The target is a protein annotated as a ferredoxin, possibly a single domain of it.

Target sequence: MEQPATTTAMSKEMQDCVEACMSCHALCEETMSSCLQMGGQAQMQIMRALMDCSEMTRLCADMMMRRSPMAAEMCALCARACEMCAEACMAMPDDPQMKRCAEACRRCAATCRAMAGATM

The starting design, a 76-residue minibinder: GYSEEEIEEIVEESEEILEEEVEIGRRKKAGPRFRILVQMLRKFIKELKESKDPEEREEIIETIDEVIAMIRAVLR

In silico complex, binder last:
Amino acid sequence: MEQPATTTAMSKEMQDCVEACMSCHALCEETMSSCLQMGGQAQMQIMRALMDCSEMTRLCADMMMRRSPMAAEMCALCARACEMCAEACMAMPDDPQMKRCAEACRRCAATCRAMAGATM
Amino acid sequence: GYSEEEIEEIVEESEEILEEEVEIGRRKKAGPRFRILVQMLRKFIKELKESKDPEEREEIIETIDEVIAMIRAVLR
Repeated sequence: MEQPATTTAMSKEMQDCVEACMSCHALCEETMSSCLQMGGQAQMQIMRALMDCSEMTRLCADMMMRRSPMAAEMCALCARACEMCAEACMAMPDDPQMKRCAEACRRCAATCRAMAGATM
Repeated sequence: GYSEEEIEEIVEESEEILEEEVEIGRRKKAGPRFRILVQMLRKFIKELKESKDPEEREEIIETIDEVIAMIRAVLR
């Protein structure tokens, strides 16, 4: 028997988005050391994108889990941050860590956009 | 542009700030993000010491200012 739906139960779609946000958060944090291989303004732009995305994905996941009425708006902003971060990571397209982070950011952005368009 | 004396002063000031922020981070048990930013600051200070190109020097100085701001934000 599947668990009954309650006001506290997350839909499968929301669960997927939370998991994507948490995975993206972890990968953004893990990817920051890869910026040490670069220099100059490009390095700082990528580092800033990783920090923003890391913080936004963590907060977005938290807000969904606590059923914040602002979660849909946060998902929309988080999707934008993840899209910018994915593009920034592909400035180092041959670095496997950057590629993994970009893939996680793209998945997170897609799930967040779905949540931003859905009634929560 | 910056004179050689001005570059030496900026390097000294940046190293002093680095030492201060490292001590604050030690007392606060700052995490991995802080350590990465400290490594970036050390790298940029070294690059400033080694640079001879005035345009490159200006870019490095701006980058040093940015990473210091990020370190301070992480430590707040």

The site is a mostly helical surface. The target's Met32, Leu36, Met44, Met47 and Met51 form a greasy patch, accompanied by charged Glu29, Arg48 and Glu55 and a loop from Met38 to Gly40. The binder meets it with its second and third helices.

All structures here are predictions, and effects on binding are computed from them rather than measured. Each round makes its swaps in the incumbent, the best binder so far.

## Round 1

Swapping arginine 33 to methionine, methionine 40 to lysine and glutamate 66 to glutamine sharply decreases predicted affinity. In the incumbent, Arg33 forms salt bridges with target Glu29 and Glu55, Glu66 pairs with target Arg48, and Met40 sits in the greasy patch. The variant has no reliable pose, plausibly because it removes those charge pairs and puts a charge among nonpolar groups.

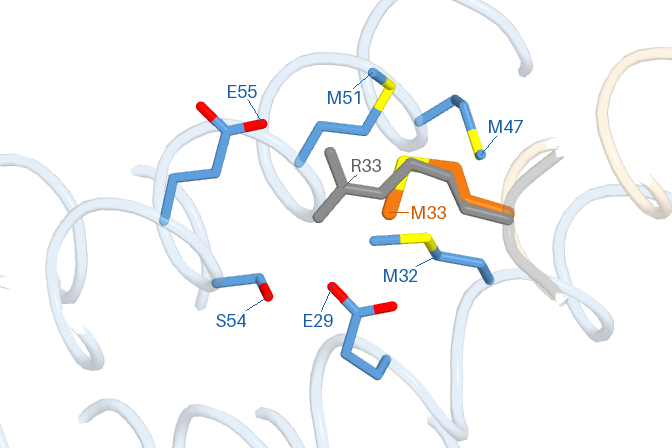
Arginine 33 to methionine, overlaid on the earlier pose near target Glu29 and Glu55, with the old side chain gray, the new one orange and target residues blue. These views use one predicted model apiece and draw its polar contacts as dashes; the discussion ignores those that don't recur across predictions.

## Round 2

With phenylalanine 44 to serine and methionine 70 to glutamine, the design ranks far worse. Both original side chains rest against target Met44, and the variant cannot be placed with confidence. Polar replacements probably cover that methionine poorly.

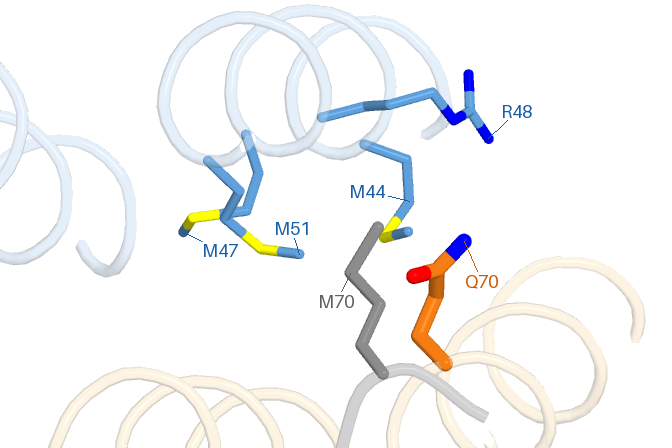
Methionine 70 to glutamine, beside target Met44 and Arg48.

## Round 3

Phenylalanine 44 to valine and methionine 70 to phenylalanine bring a large increase in predicted affinity. The binder's Phe70 retains the contacts with target Met44 and Arg48 and also reaches Met47 and Met51, while its Val44 only grazes target Gln43. Flexible methionines fit well around aromatic rings, which may explain the gain, though this round cannot separate the swaps. Both are carried forward.

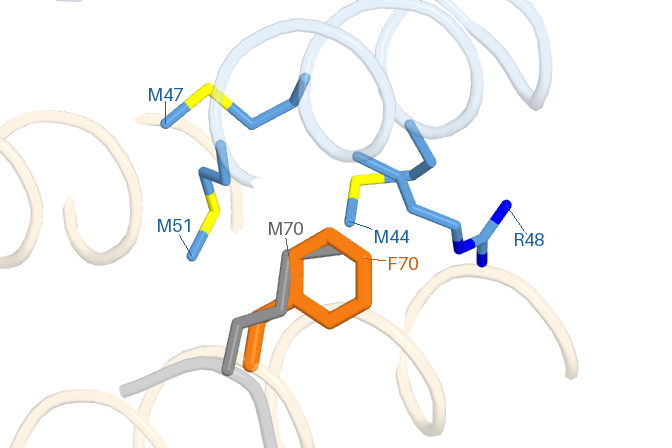
Methionine 70 to phenylalanine, with target Met44, Met47, Arg48 and Met51.

## Round 4

Valine 44 to histidine, paired with valine 67 to phenylalanine, ranks much worse. The new His44 hydrogen-bonds to target Gln43, and Phe67 touches it too, but binder Phe70 loses target Met47. The added bulk may disturb the seating of the helices.

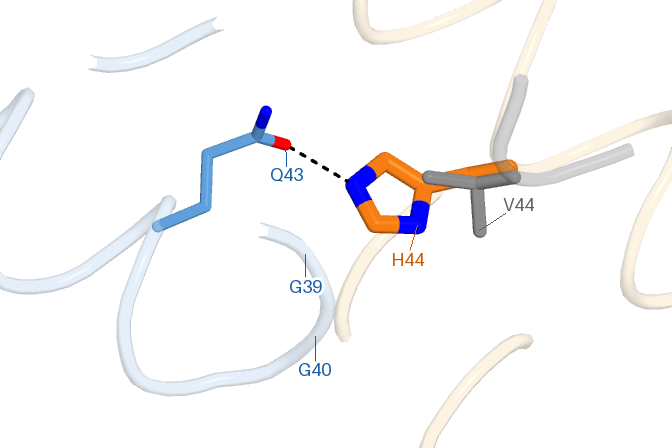
Valine 44 to histidine, near target Gly39, Gly40 and Gln43.

## Round 5

After isoleucine 36 to valine and leucine 37 to phenylalanine, predicted affinity decreases steeply. The shorter Val36 no longer reaches target Leu36 or Met47. Binder Phe37 gains target Met51 while binder Arg33 loses it, suggesting that the ring competes with a neighbour for space.

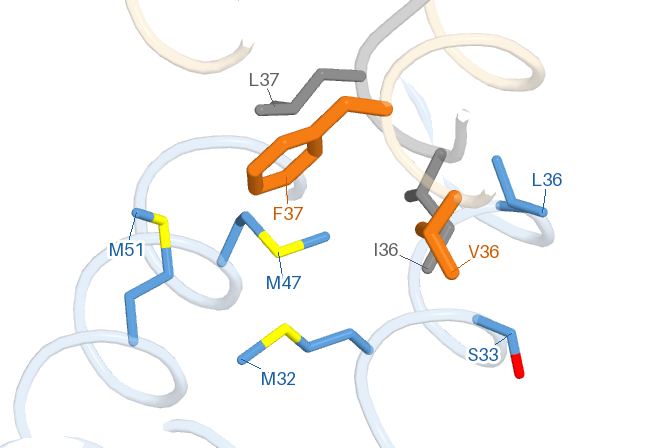
Isoleucine 36 to valine and leucine 37 to phenylalanine, facing target Met32, Leu36, Met47 and Met51.

## Round 6

Arginine 33 to lysine, methionine 40 to leucine and phenylalanine 70 to leucine together rank far worse. Each swap preserves charge or hydrophobicity, yet no dependable pose emerges. All three original residues touch several target side chains, so their shape and reach probably matter too.

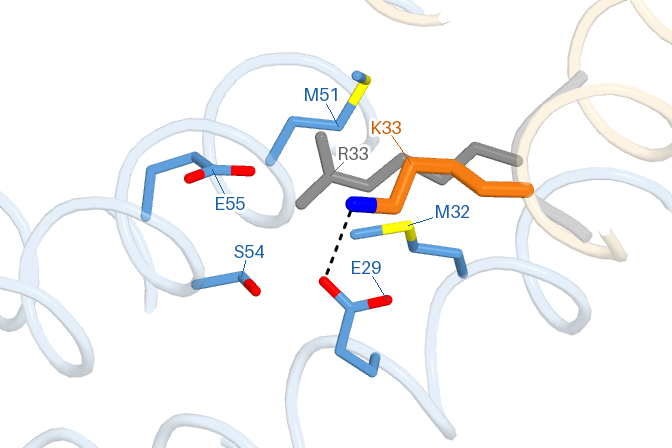
Arginine 33 to lysine, near target Glu29, Ser54 and Glu55.

## Round 7

Swapping arginine 33 to proline and isoleucine 36 to methionine greatly decreases predicted affinity. The binder's placement becomes uncertain. Proline cannot replace the salt bridges to target Glu29 and Glu55 and may distort the second helix; the methionine's effect is unresolved.

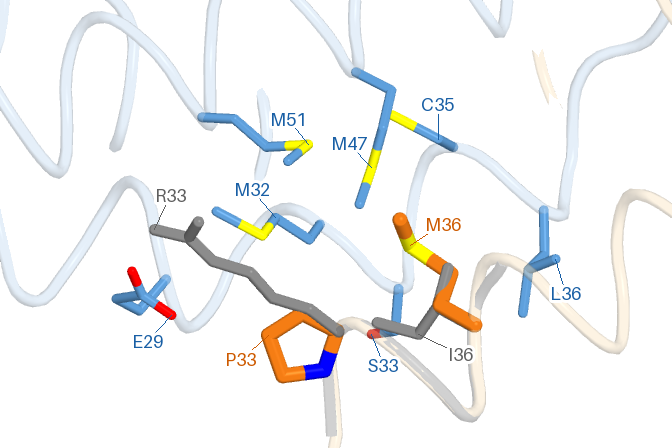
Arginine 33 to proline and isoleucine 36 to methionine, overlaid on the earlier pose by target Glu29, Met32 and Leu36.

## Round 8

With glutamate 56 to threonine and phenylalanine 70 to methionine, the design ranks worse. Binder position 56 has no lasting target contact in either form, which points tentatively to position 70. Methionine there touches target Met44, Met47 and Met51 but misses Arg48, against which the ring rests.

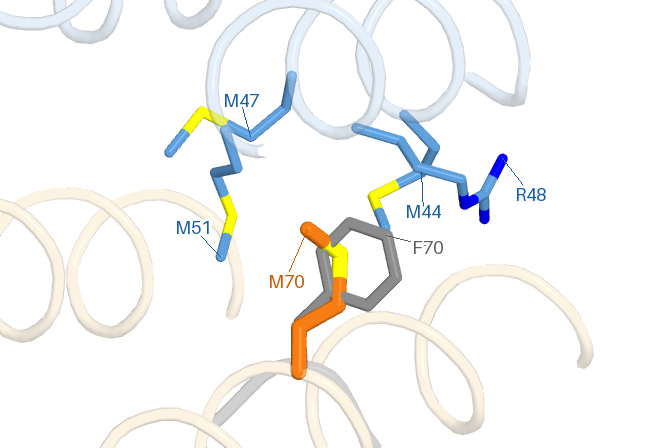
Phenylalanine 70 to methionine, among target Met44, Met47, Arg48 and Met51.

## Round 9

Proline 32 to histidine, threonine 63 to alanine and valine 67 to alanine increase predicted affinity. Binder His32 just brushes target Glu29, Ala63 settles against target Gly40 and Gln41, and Ala67 keeps target Met44. Binder Met40 gains a backbone hydrogen bond with target Gln43 and contact with Met44, although Phe70 loses target Met47 and Met51. Smaller side chains may let the third helix approach the target loop more closely. All three swaps enter the incumbent.

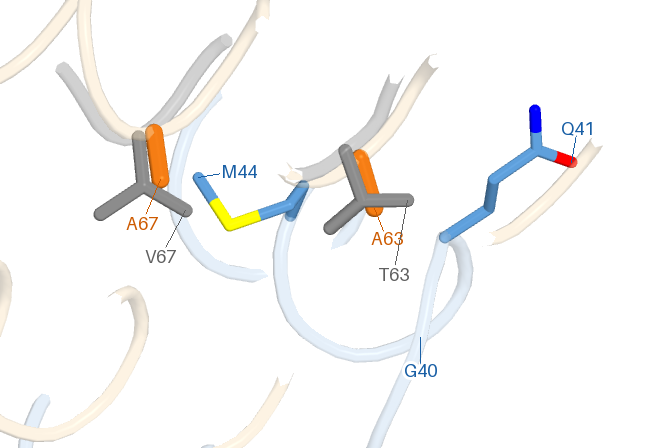
Threonine 63 to alanine and valine 67 to alanine, opposite target Gly40, Gln41 and Met44.

## Round 10

The combination of arginine 33 to glycine, glutamate 59 to isoleucine and phenylalanine 70 to tryptophan ranks far worse. There is no trustworthy pose to inspect. Glycine cannot bridge to target Glu29 and Glu55, a likely cost, but the changes beside target Gln41 and Met44 could also contribute.

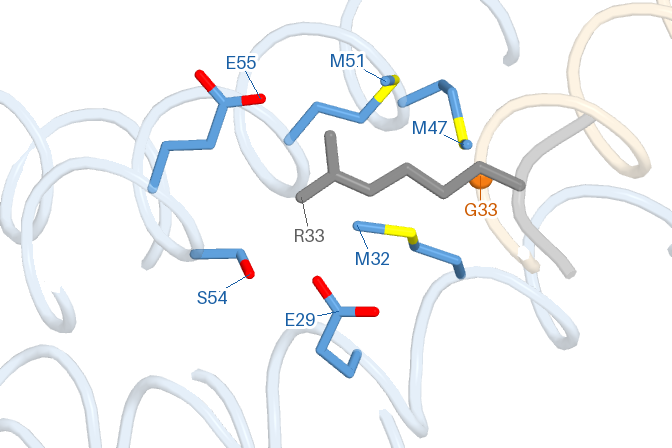
Arginine 33 to glycine, with target Glu29, Met32 and Glu55.

## Round 11

Following leucine 18 to valine, isoleucine 36 to leucine and lysine 52 to proline, predicted affinity decreases. Of these, only position 36 steadily touches the target, where leucine keeps target Met32 and Ser33 but loses target Leu36. That loss may matter, or the other swaps may unsettle the binder's fold.

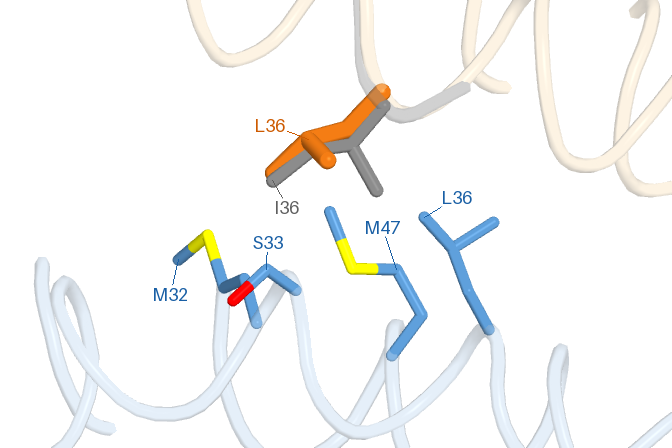
Isoleucine 36 to leucine, beside target Met32, Ser33 and Leu36.

## Round 12

Arginine 33 to lysine, isoleucine 36 to leucine and glutamate 59 to aspartate leave predicted affinity essentially unchanged. Binder Lys33 keeps both salt bridges, though not the hydrogen bond to target Ser54, and Asp59 still meets target Gln41. Leucine again misses target Leu36, so that loss seems tolerable in this combination. The incumbent stays.

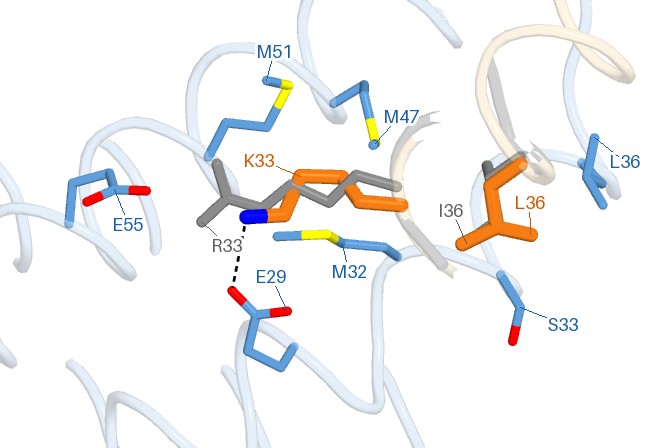
Arginine 33 to lysine and isoleucine 36 to leucine, near target Glu29, Met32, Leu36 and Glu55.

## Round 13

Swapping glutamine 39 to tyrosine, lysine 43 to leucine and phenylalanine 70 to leucine yields a design that ranks much worse. Its pose is unresolved. In the incumbent, Gln39 lies against target Leu36, and Lys43 hydrogen-bonds to the backbone of target Leu36 and Met38. A leucine side chain cannot make those bonds, which is one possible cause.

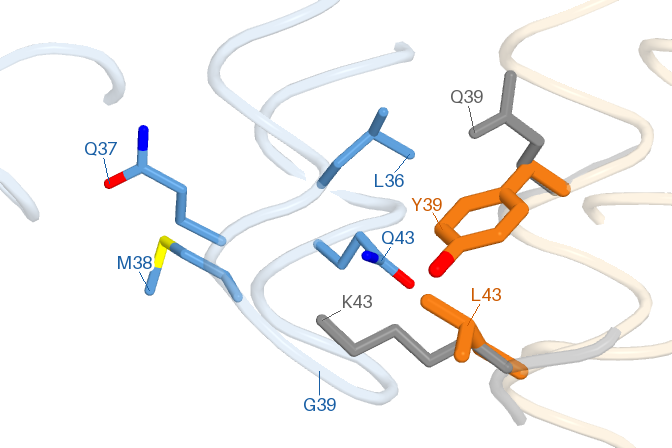
Lysine 43 to leucine and glutamine 39 to tyrosine, by target Leu36, Gln37 and Met38.

## Round 14

With arginine 33 to lysine and valine 44 to tyrosine, predicted affinity decreases sharply. This time Lys33 bridges only to target Glu29. Tyr44 leaves target Gly40 for Gln43 and Met44, while binder Met40 and Lys43 each lose a hydrogen bond. Since lysine is tolerated in round 12, the bulky tyrosine is the likelier disturbance.

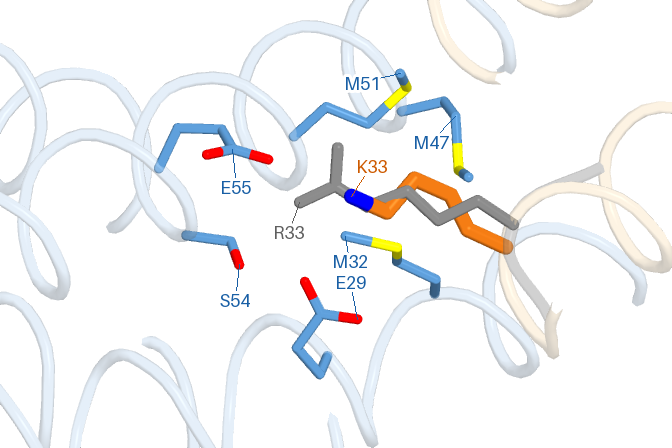
Arginine 33 to lysine, alongside target Glu29, Met32, Met51 and Glu55.

## Round 15

Leucine 37 to isoleucine plus lysine 43 to tyrosine ranks far worse. Ile37 preserves the contact with target Met47, but Tyr43 rests on target Gly39 without lysine's bonds to the backbone. Binder Glu59 and Ala63 also lose target Gln41, suggesting a looser fit around the loop.

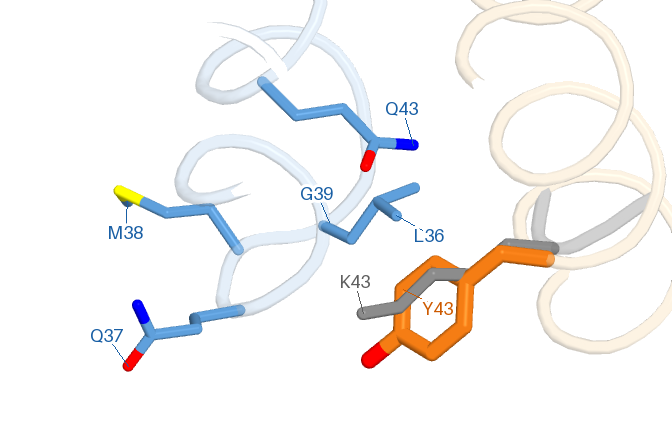
Lysine 43 to tyrosine, near target Leu36, Met38 and Gly39.

## Round 16

Leucine 37 to phenylalanine and glutamate 59 to threonine produce a large decrease in predicted affinity. Thr59 still touches target Gln41, and Phe37 adds target Met51. However, binder Arg33 loses its hydrogen bond to target Ser54, and Met40 loses target Cys35. As in round 5, the ring appears to gain contact at its neighbours' expense.

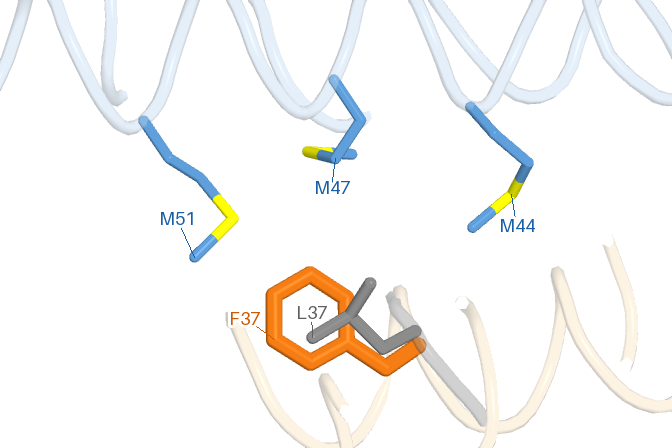
Leucine 37 to phenylalanine, with target Met44, Met47 and Met51.

## What the predictions favor

The best design is the one from round 9, which ranks far better than the start. It carries proline 32 to histidine, phenylalanine 44 to valine, threonine 63 to alanine, valine 67 to alanine and methionine 70 to phenylalanine.

Final sequence: GYSEEEIEEIVEESEEILEEEVEIGRRKKAGHRFRILVQMLRKVIKELKESKDPEEREEIIEAIDEAIAFIRAVLR

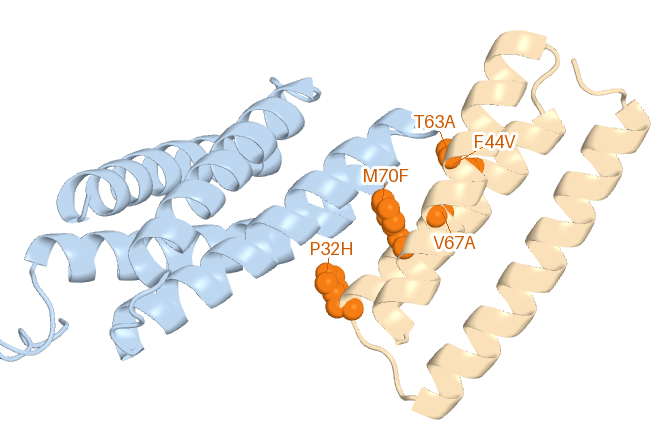
The final complex, with the target pale blue, the binder pale orange and side chains that differ from the start as orange spheres.

On the binder's second helix, the predictions favor a hydrophobic centre of Ile36, Leu37 and Met40 between two positive charges. Arg33 pairs with target Glu29 and Glu55, with lysine serving in one combination, and Lys43 bonds to the target backbone at the loop. On the third helix, they favor Phe70 against target Met44 and Arg48, with binder Glu66 supplying a salt bridge to that arginine. Small side chains at binder positions 44, 63 and 67 appear to suit the surface around target Gly40, Gln41 and Met44.

Because every round combines swaps, these preferences are inferences. The predictions argue against removing the charges at binder positions 33 and 43, putting polar residues at 40 or 70, and adding rings at 37, 44 or 67, even where a ring makes new contacts.